Nanobody design against a Rickettsia protein

The target was a ribose-phosphate pyrophosphokinase-like domain-containing protein from Rickettsia.

Target sequence, possibly a single domain: MKIIAGSNNKLLATRLAITLNIKYIEPKITYFSDSEIKLEIQEPLHNEDIIIVQSTSKPVNDSLIELFLLIDTAKKAGANKIILVMPYFGYARQDKASNQAAIQHN

Starting nanobody, numbered sequentially along the chain: QVQLQESGGGLVQPGGSLRLSCAASGSNIKYYHVGWYRQAPGKQREPVAISDRGGDTDYAEPVKGRFTISRDNAQNKVYLQMNSLKPEDTAVYYCWLQHRDSPPYSWGQGTQVTVSS

Modelled complex:
Amino acid sequence: MKIIAGSNNKLLATRLAITLNIKYIEPKITYFSDSEIKLEIQEPLHNEDIIIVQSTSKPVNDSLIELFLLIDTAKKAGANKIILVMPYFGYARQDKASNQAAIQHN
Amino acid sequence: QVQLQESGGGLVQPGGSLRLSCAASGSNIKYYHVGWYRQAPGKQREPVAISDRGGDTDYAEPVKGRFTISRDNAQNKVYLQMNSLKPEDTAVYYCWLQHRDSPPYSWGQGTQVTVSS
Repeated sequence: MKIIAGSNNKLLATRLAITLNIKYIEPKITYFSDSEIKLEIQEPLHNEDIIIVQSTSKPVNDSLIELFLLIDTAKKAGANKIILVMPYFGYARQDKASNQAAIQHN
Repeated sequence: QVQLQESGGGLVQPGGSLRLSCAASGSNIKYYHVGWYRQAPGKQREPVAISDRGGDTDYAEPVKGRFTISRDNAQNKVYLQMNSLKPEDTAVYYCWLQHRDSPPYSWGQGTQVTVSS
């Protein structure tokens, strides 16, 4: 099992990875001249279950597009199951996480 | 296997500054995600900062704008510059590194930071 984070979620993804004793993977994100996002996962994921940590806080549209690309790229890299963790920001740090997977059994 | 040793902790007055250092051996830090955690007495460990291997950083909200993580690949060290220190920053500070191999994390022994008048 491994964790991948979107651009705005590195610290939470790192905390989750350390708590679960699994690897955090940074995707390589670049941009085409027409502003399309290019996203690559530079490690094989064959038969790995993947946790994706992504917030939709801001910028919301870019975060959603990045999330869809993370899911698609992880599947193409050989991922078995994909688990989404969508955290809250700001005052939501006092709230429970939006997904139940890893944060809840701390 | 990478080994980590923190230094630079101490007693400082509120509003003061400290620079923590984490010396690595066994491999070069440029290949790894690195960061800092802290643990105050009676509290859970909490993340402070990360510097990923791609060069991007992230910070816990209470320390944004006051703390800066950085690397010196030539000396194989990670730093945490802590400015505008508050009593709430009092904790043992640990550096960590993510390996490619199992177990995936190495930890230092920690350095004490005390912010008190």

All structures and outcomes here were computed by a structural model, and however plausible, none was verified by measurement.

The first trial put aspartate in place of His99 and glutamine in place of Pro104 in the binder's CDR3. The predicted effect was negative. Pro104 had rested against the target's Asn21 and Lys23, whereas glutamine only grazed Asn21, and the aspartate lost histidine's faint contact with Lys23. The binder's Arg100 gained a salt bridge, but its Trp96 and Gln98 lost packing, which may have mattered more. The starting design remained the template, the best design so far.

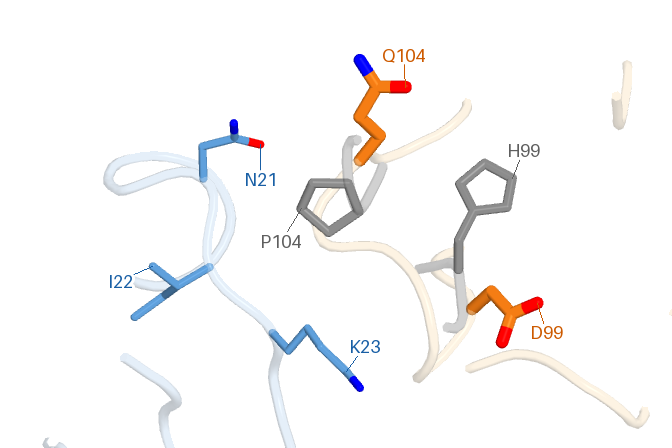
Aspartate in place of His99 and glutamine in place of Pro104 near the target's Asn21 and Lys23, with old side chains gray, new ones orange and target residues blue. Throughout, dashed lines are the polar contacts of just the one model drawn; the discussion ignores those that don't recur across predictions.

The second trial changed CDR2, with isoleucine in place of Arg53, glutamine in place of Asp58 and isoleucine in place of Tyr59. It ranked far worse, and the model could not place the binder reliably. Asp58 had lain against the target's Lys10 and Leu11 and hydrogen-bonded to the Leu11 backbone. The other two residues had been peripheral, making the loss of aspartate the likeliest cause.

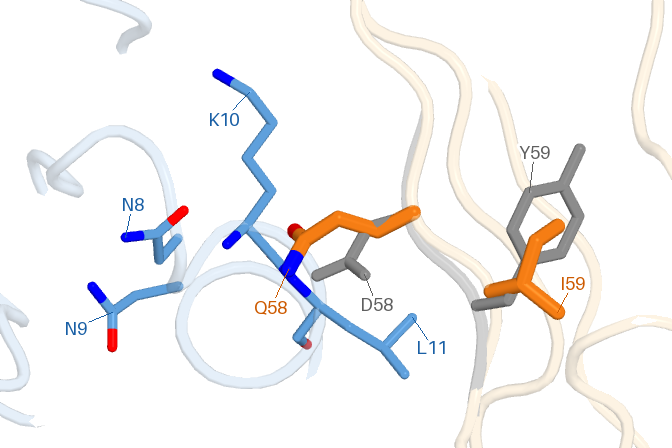
Glutamine in place of Asp58 and isoleucine in place of Tyr59, overlaid on the template's pose by the target's Lys10 and Leu11.

The third trial placed glutamate in place of Asp52, serine in place of Gly54 and phenylalanine in place of Tyr105. Predicted affinity increased. The longer glutamate kept the salt bridge to the target's Lys10 and reached Tyr24 with a hydrogen bond, although it lay near the like-charged Glu26. Serine added a hydrogen bond to that Glu26. In CDR3, phenylalanine gave up tyrosine's bond to the target's Ile22 backbone but still covered the nonpolar Ala17 and Ile18. No swap could be credited alone, and all three entered the template.

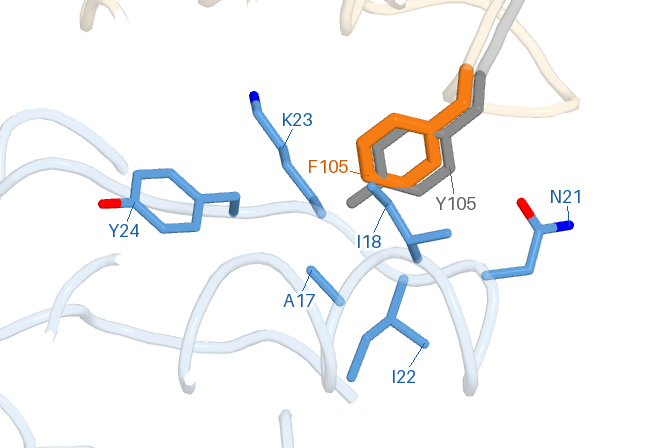
Phenylalanine in place of Tyr105 beside the target's Ala17, Ile18 and Ile22.

With arginine in place of Lys30 and arginine in place of Pro104, the fourth trial ranked about the same. CDR1 position 30 made no lasting contact either way. Arg104 traded proline's packing against the target's Asn21 and Ile22 for a glancing touch, while the binder's Gln98 and Arg100 gained hydrogen bonds, perhaps in compensation. The template was unchanged.

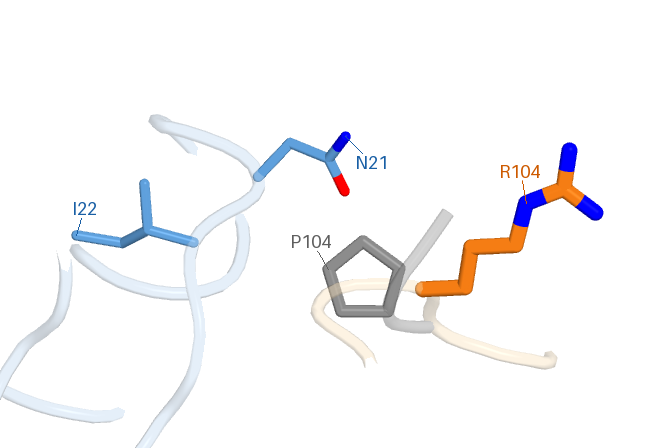
Arginine in place of Pro104 near the target's Asn21 and Ile22.

The fifth trial used valine in place of Ile50 and glycine in place of Asp58. The predicted effect was strongly negative. Ile50 had touched the target's Tyr24, and Asp58 had held Lys10 and Leu11. The binder now adopted a different pose, with both smaller residues near the target's Arg15, suggesting that these CDR2 side chains had helped set its orientation.

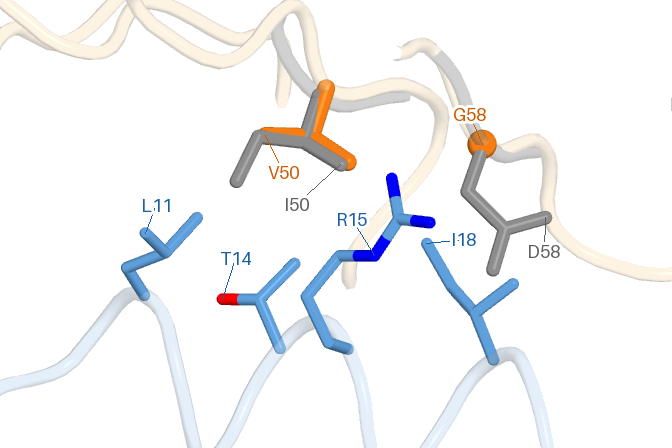
Valine in place of Ile50 and glycine in place of Asp58, with the two binders superimposed by the target's Leu11, Arg15 and Ile18.

In the sixth trial came arginine in place of His33, methionine in place of Arg53 and tyrosine in place of Asp56. By the model, this variant was much less likely to bind, and its position was uncertain. His33 in CDR1 had fitted against the target's Tyr24 and Glu26, where a long arginine may have lacked room. Tyrosine also removed the charge that Asp56 had paired with the target's Lys10.

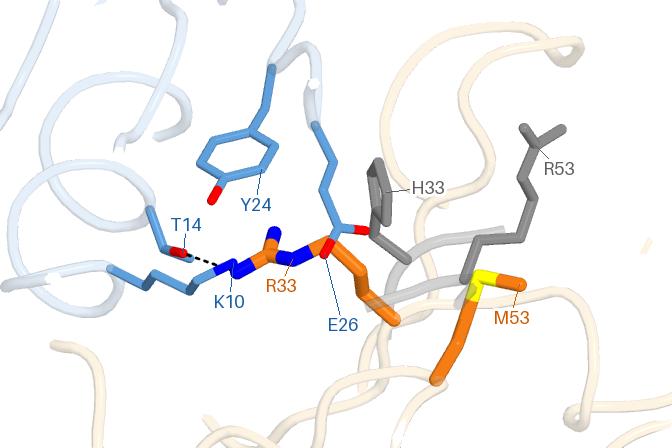
Arginine in place of His33 and methionine in place of Arg53 near the target's Tyr24 and Glu26.

The seventh trial had serine in place of Pro103 and tyrosine in place of Phe105. It ranked worse. Tyrosine recovered its hydrogen bond to the target's Ile22 backbone, but serine lost proline's light touch on Asn21, and the binder's Asp56 lost its salt bridge. Removing a rigid proline may have loosened CDR3. Evidently a regained hydrogen bond did not guarantee improvement.

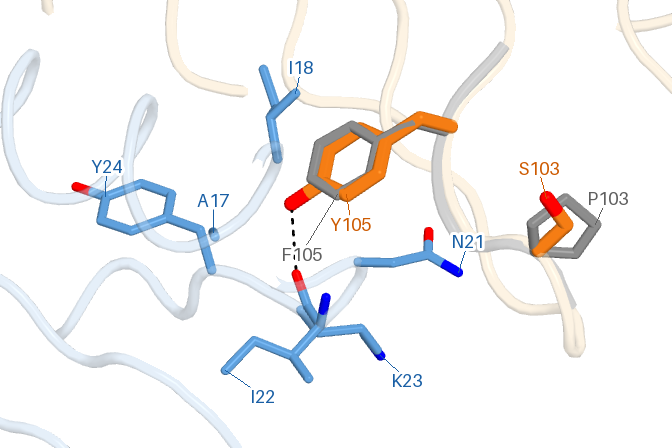
Tyrosine in place of Phe105 and serine in place of Pro103 by the target's Ile18, Asn21 and Ile22.

The eighth trial combined lysine in place of Glu52, aspartate in place of Ser54 and glycine in place of Pro104. Predicted affinity fell sharply, with no dependable pose. Glu52 had paired with the target's Lys10, and Ser54 had bonded to its Glu26. The swaps would have set like charges together at both sites, a plausible explanation, while glycine would have made CDR3 more flexible.

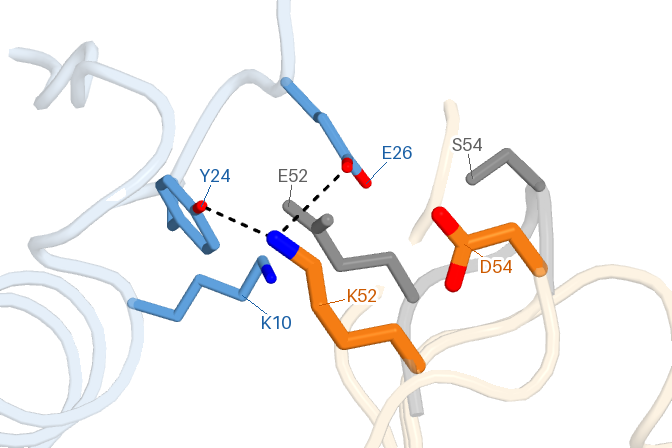
Lysine in place of Glu52 and aspartate in place of Ser54 near the target's Lys10, Tyr24 and Glu26.

For the ninth trial, with glutamate in place of Gln98 and leucine in place of Pro103, the predicted effect was very negative. No convincing complex emerged. Gln98 had lain along the target's Lys23 and Tyr24 and hydrogen-bonded to the Tyr24 backbone. Glutamate has a similar shape but lacks the amide hydrogen-bond donor, which may explain the result, though the loss of proline could also have contributed.

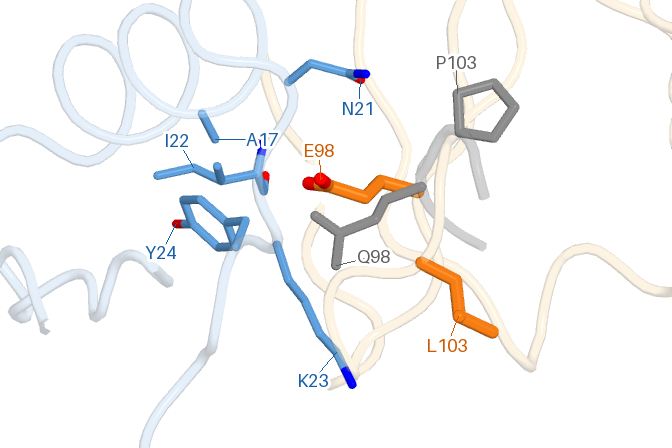
Glutamate in place of Gln98 and leucine in place of Pro103, overlaid on the template's pose by the target's Asn21, Lys23 and Tyr24.

The tenth trial brought arginine in place of Glu52, alanine in place of Ser54 and tyrosine in place of Asp58. It ranked far worse, and the model settled on no clear arrangement. Two acids that had flanked the target's Lys10 were gone, one replaced by a positive charge, and alanine could not supply serine's side-chain bond to the target's Glu26. Lost charge complementarity was again a likely cause.

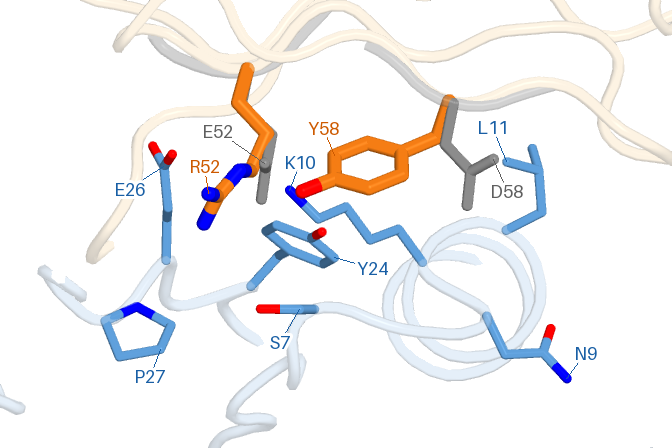
Arginine in place of Glu52 and tyrosine in place of Asp58, overlaid on the template's pose by the target's Lys10, Leu11 and Tyr24.

The eleventh trial put phenylalanine in place of Ile50, threonine in place of Ser54 and isoleucine in place of Pro104. Predicted affinity was essentially unchanged. The ring extended position 50's contact from the target's Tyr24 to Lys10 and Thr14. Threonine touched the target's Glu26 without serine's hydrogen bond, and Ile104 fell out of contact. Gains and losses may have cancelled, and the template was kept.

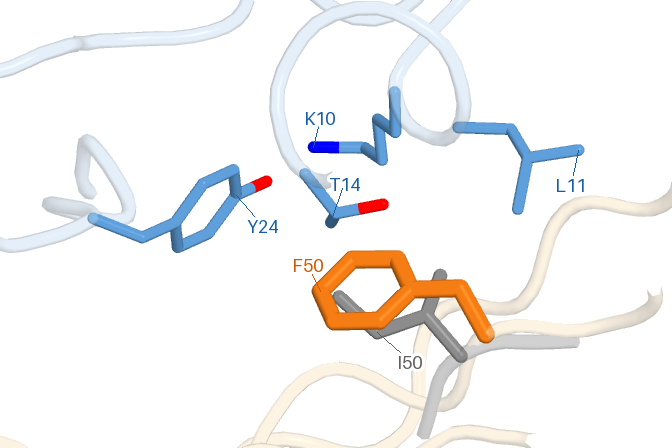
Phenylalanine in place of Ile50 among the target's Lys10, Thr14 and Tyr24.

With isoleucine in place of Trp96 and arginine in place of Gln98, the twelfth trial gave a design much less likely to bind, by the model. Its placement was unresolved. Tryptophan's broad ring had covered Thr14 and Ile18 on the target's helix, a surface isoleucine probably could not span. Arginine would also have put a bulky positive group by the target's Lys23, where glutamine had fitted.

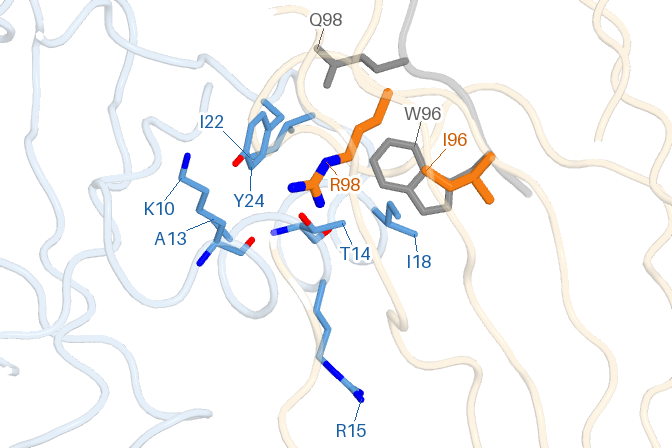
Arginine in place of Gln98 and isoleucine in place of Trp96, overlaid on the template's pose by the target's Thr14, Ile18 and Tyr24.

The thirteenth trial paired lysine in place of Asp58 with histidine in place of Phe105. The predicted effect was severely negative, and no trustworthy pose remained. Lysine would have brought a positive charge to where aspartate had bonded to the backbone of the target's Lys10. The more polar histidine probably suited the target's Ala17 and Ile18 less well than phenylalanine had.

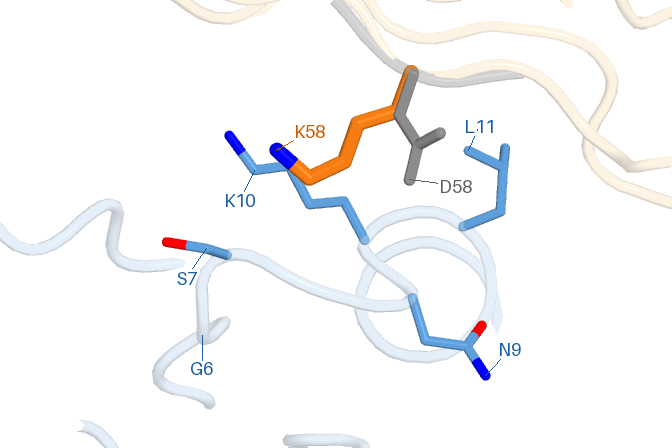
Lysine in place of Asp58, overlaid on the template's pose by the target's Lys10 and Leu11.

The fourteenth trial introduced serine in place of Tyr32 and arginine in place of Pro104. It ranked better. Neither residue at CDR1 position 32 held the target, and Arg104 only skimmed the target's Asn21. Yet the binder's His33 regained a hydrogen bond to the target's Tyr24 backbone, while Gln98 and Arg100 bonded to the target's Ile22 and Lys23. Arg104 had brought no gain alongside Arg30, so serine may have helped indirectly by repositioning its neighbor His33. Both swaps joined the template.

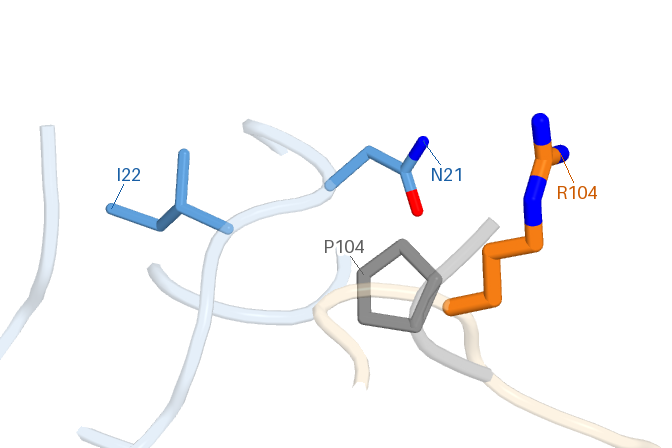
Arginine in place of Pro104 beside the target's Asn21 and Ile22.

The fifteenth trial, with tyrosine in place of Asp56 and glutamine in place of Arg100, had a neutral predicted effect. Tyrosine removed a negative charge near the target's Glu26 and leaned against Lys10. Position 100 kept its hydrogen bond to the target's Lys23, since that bond used the binder's backbone. The template stayed, but this tolerance suggested that Tyr56 alone had not caused the sixth trial's decline.

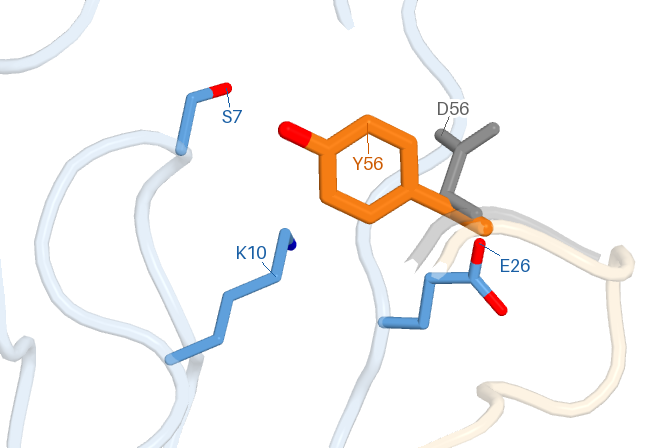
Tyrosine in place of Asp56 near the target's Lys10 and Glu26.

The sixteenth trial placed aspartate in place of His33 and aspartate in place of Glu52. Predicted affinity decreased greatly. Asp33 lost histidine's bond to the target's Tyr24 backbone and added a negative charge near Glu26. The shorter Asp52 kept the salt bridge to the target's Lys10 but no longer reached Tyr24. Weaker contact with that tyrosine and crowded acids probably acted together.

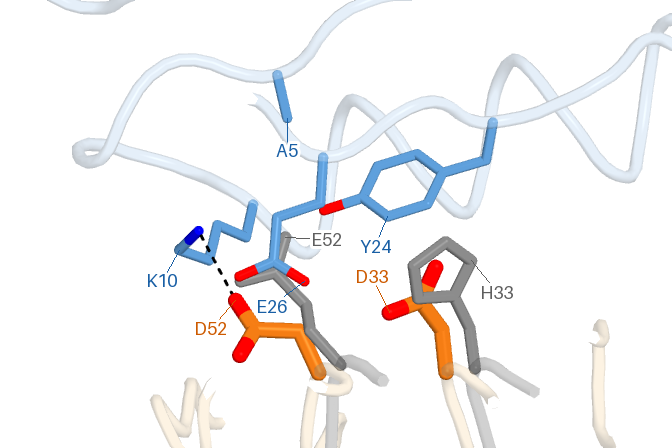
Aspartate in place of both Glu52 and His33 by the target's Lys10, Tyr24 and Glu26.

The seventeenth trial used glycine in place of Ser102 and asparagine in place of Phe105. It ranked worse. Position 102 only brushed the target's Lys23 either way, but the small, polar asparagine left Ala17 and scarcely reached Ile18. Losing this hydrophobic cover was the likelier cause, and the binder's His33 and Asp58 also lost hydrogen bonds.

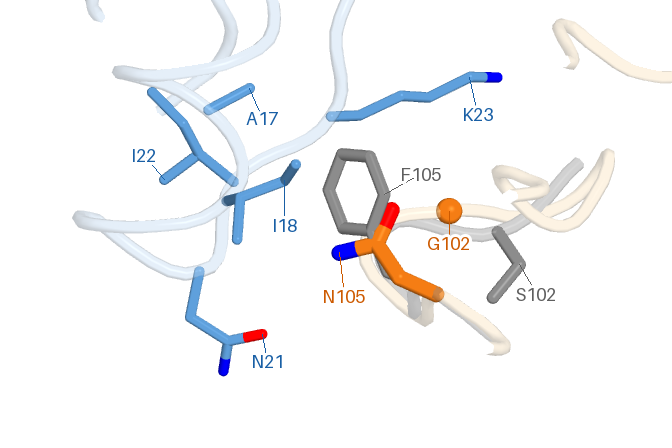
Asparagine in place of Phe105 and glycine in place of Ser102 near the target's Ala17, Ile18 and Lys23.

The best design overall came from the fourteenth trial and carried Ser32, Glu52, Ser54, Arg104 and Phe105. It ranked far better than the start, with a confidently predicted interface.

Final nanobody: QVQLQESGGGLVQPGGSLRLSCAASGSNIKYSHVGWYRQAPGKQREPVAISERSGDTDYAEPVKGRFTISRDNAQNKVYLQMNSLKPEDTAVYYCWLQHRDSPRFSWGQGTQVTVSS

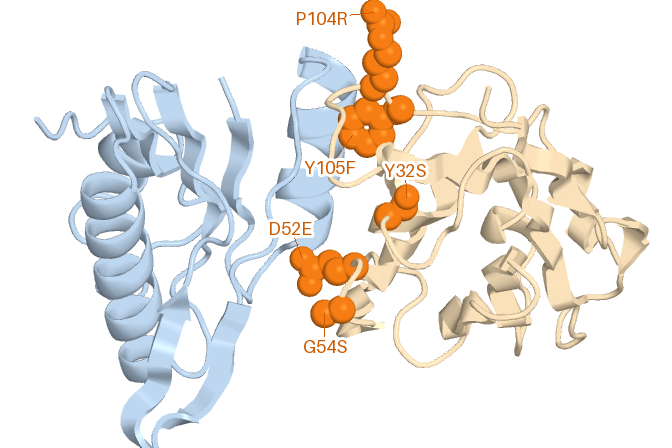
The final complex, with the target pale blue, the binder pale orange and side chains that differ from the start as orange spheres.

The predictions favored aromatic cover for the target's helix around Thr14, Ala17 and Ile18, supplied by the binder's Trp96 and Phe105 with the framework's Tyr37 and Trp107. They favored uncharged hydrogen-bonding groups, His33 and Gln98, along the target's backbone from Ile22 to Tyr24. Around the target's Lys10 they favored acids, a long Glu52 and a short Asp58, with a sizeable hydrophobic residue at binder position 50 and a small hydroxyl at 54 facing the target's Glu26. Binder positions 56, 100 and 104 appeared more tolerant. Although swaps always came in groups, the pattern argued against positive charges facing Lys10, further acids beside Glu26, charged residues at binder positions 33 and 98, and smaller or more polar side chains over Ile18.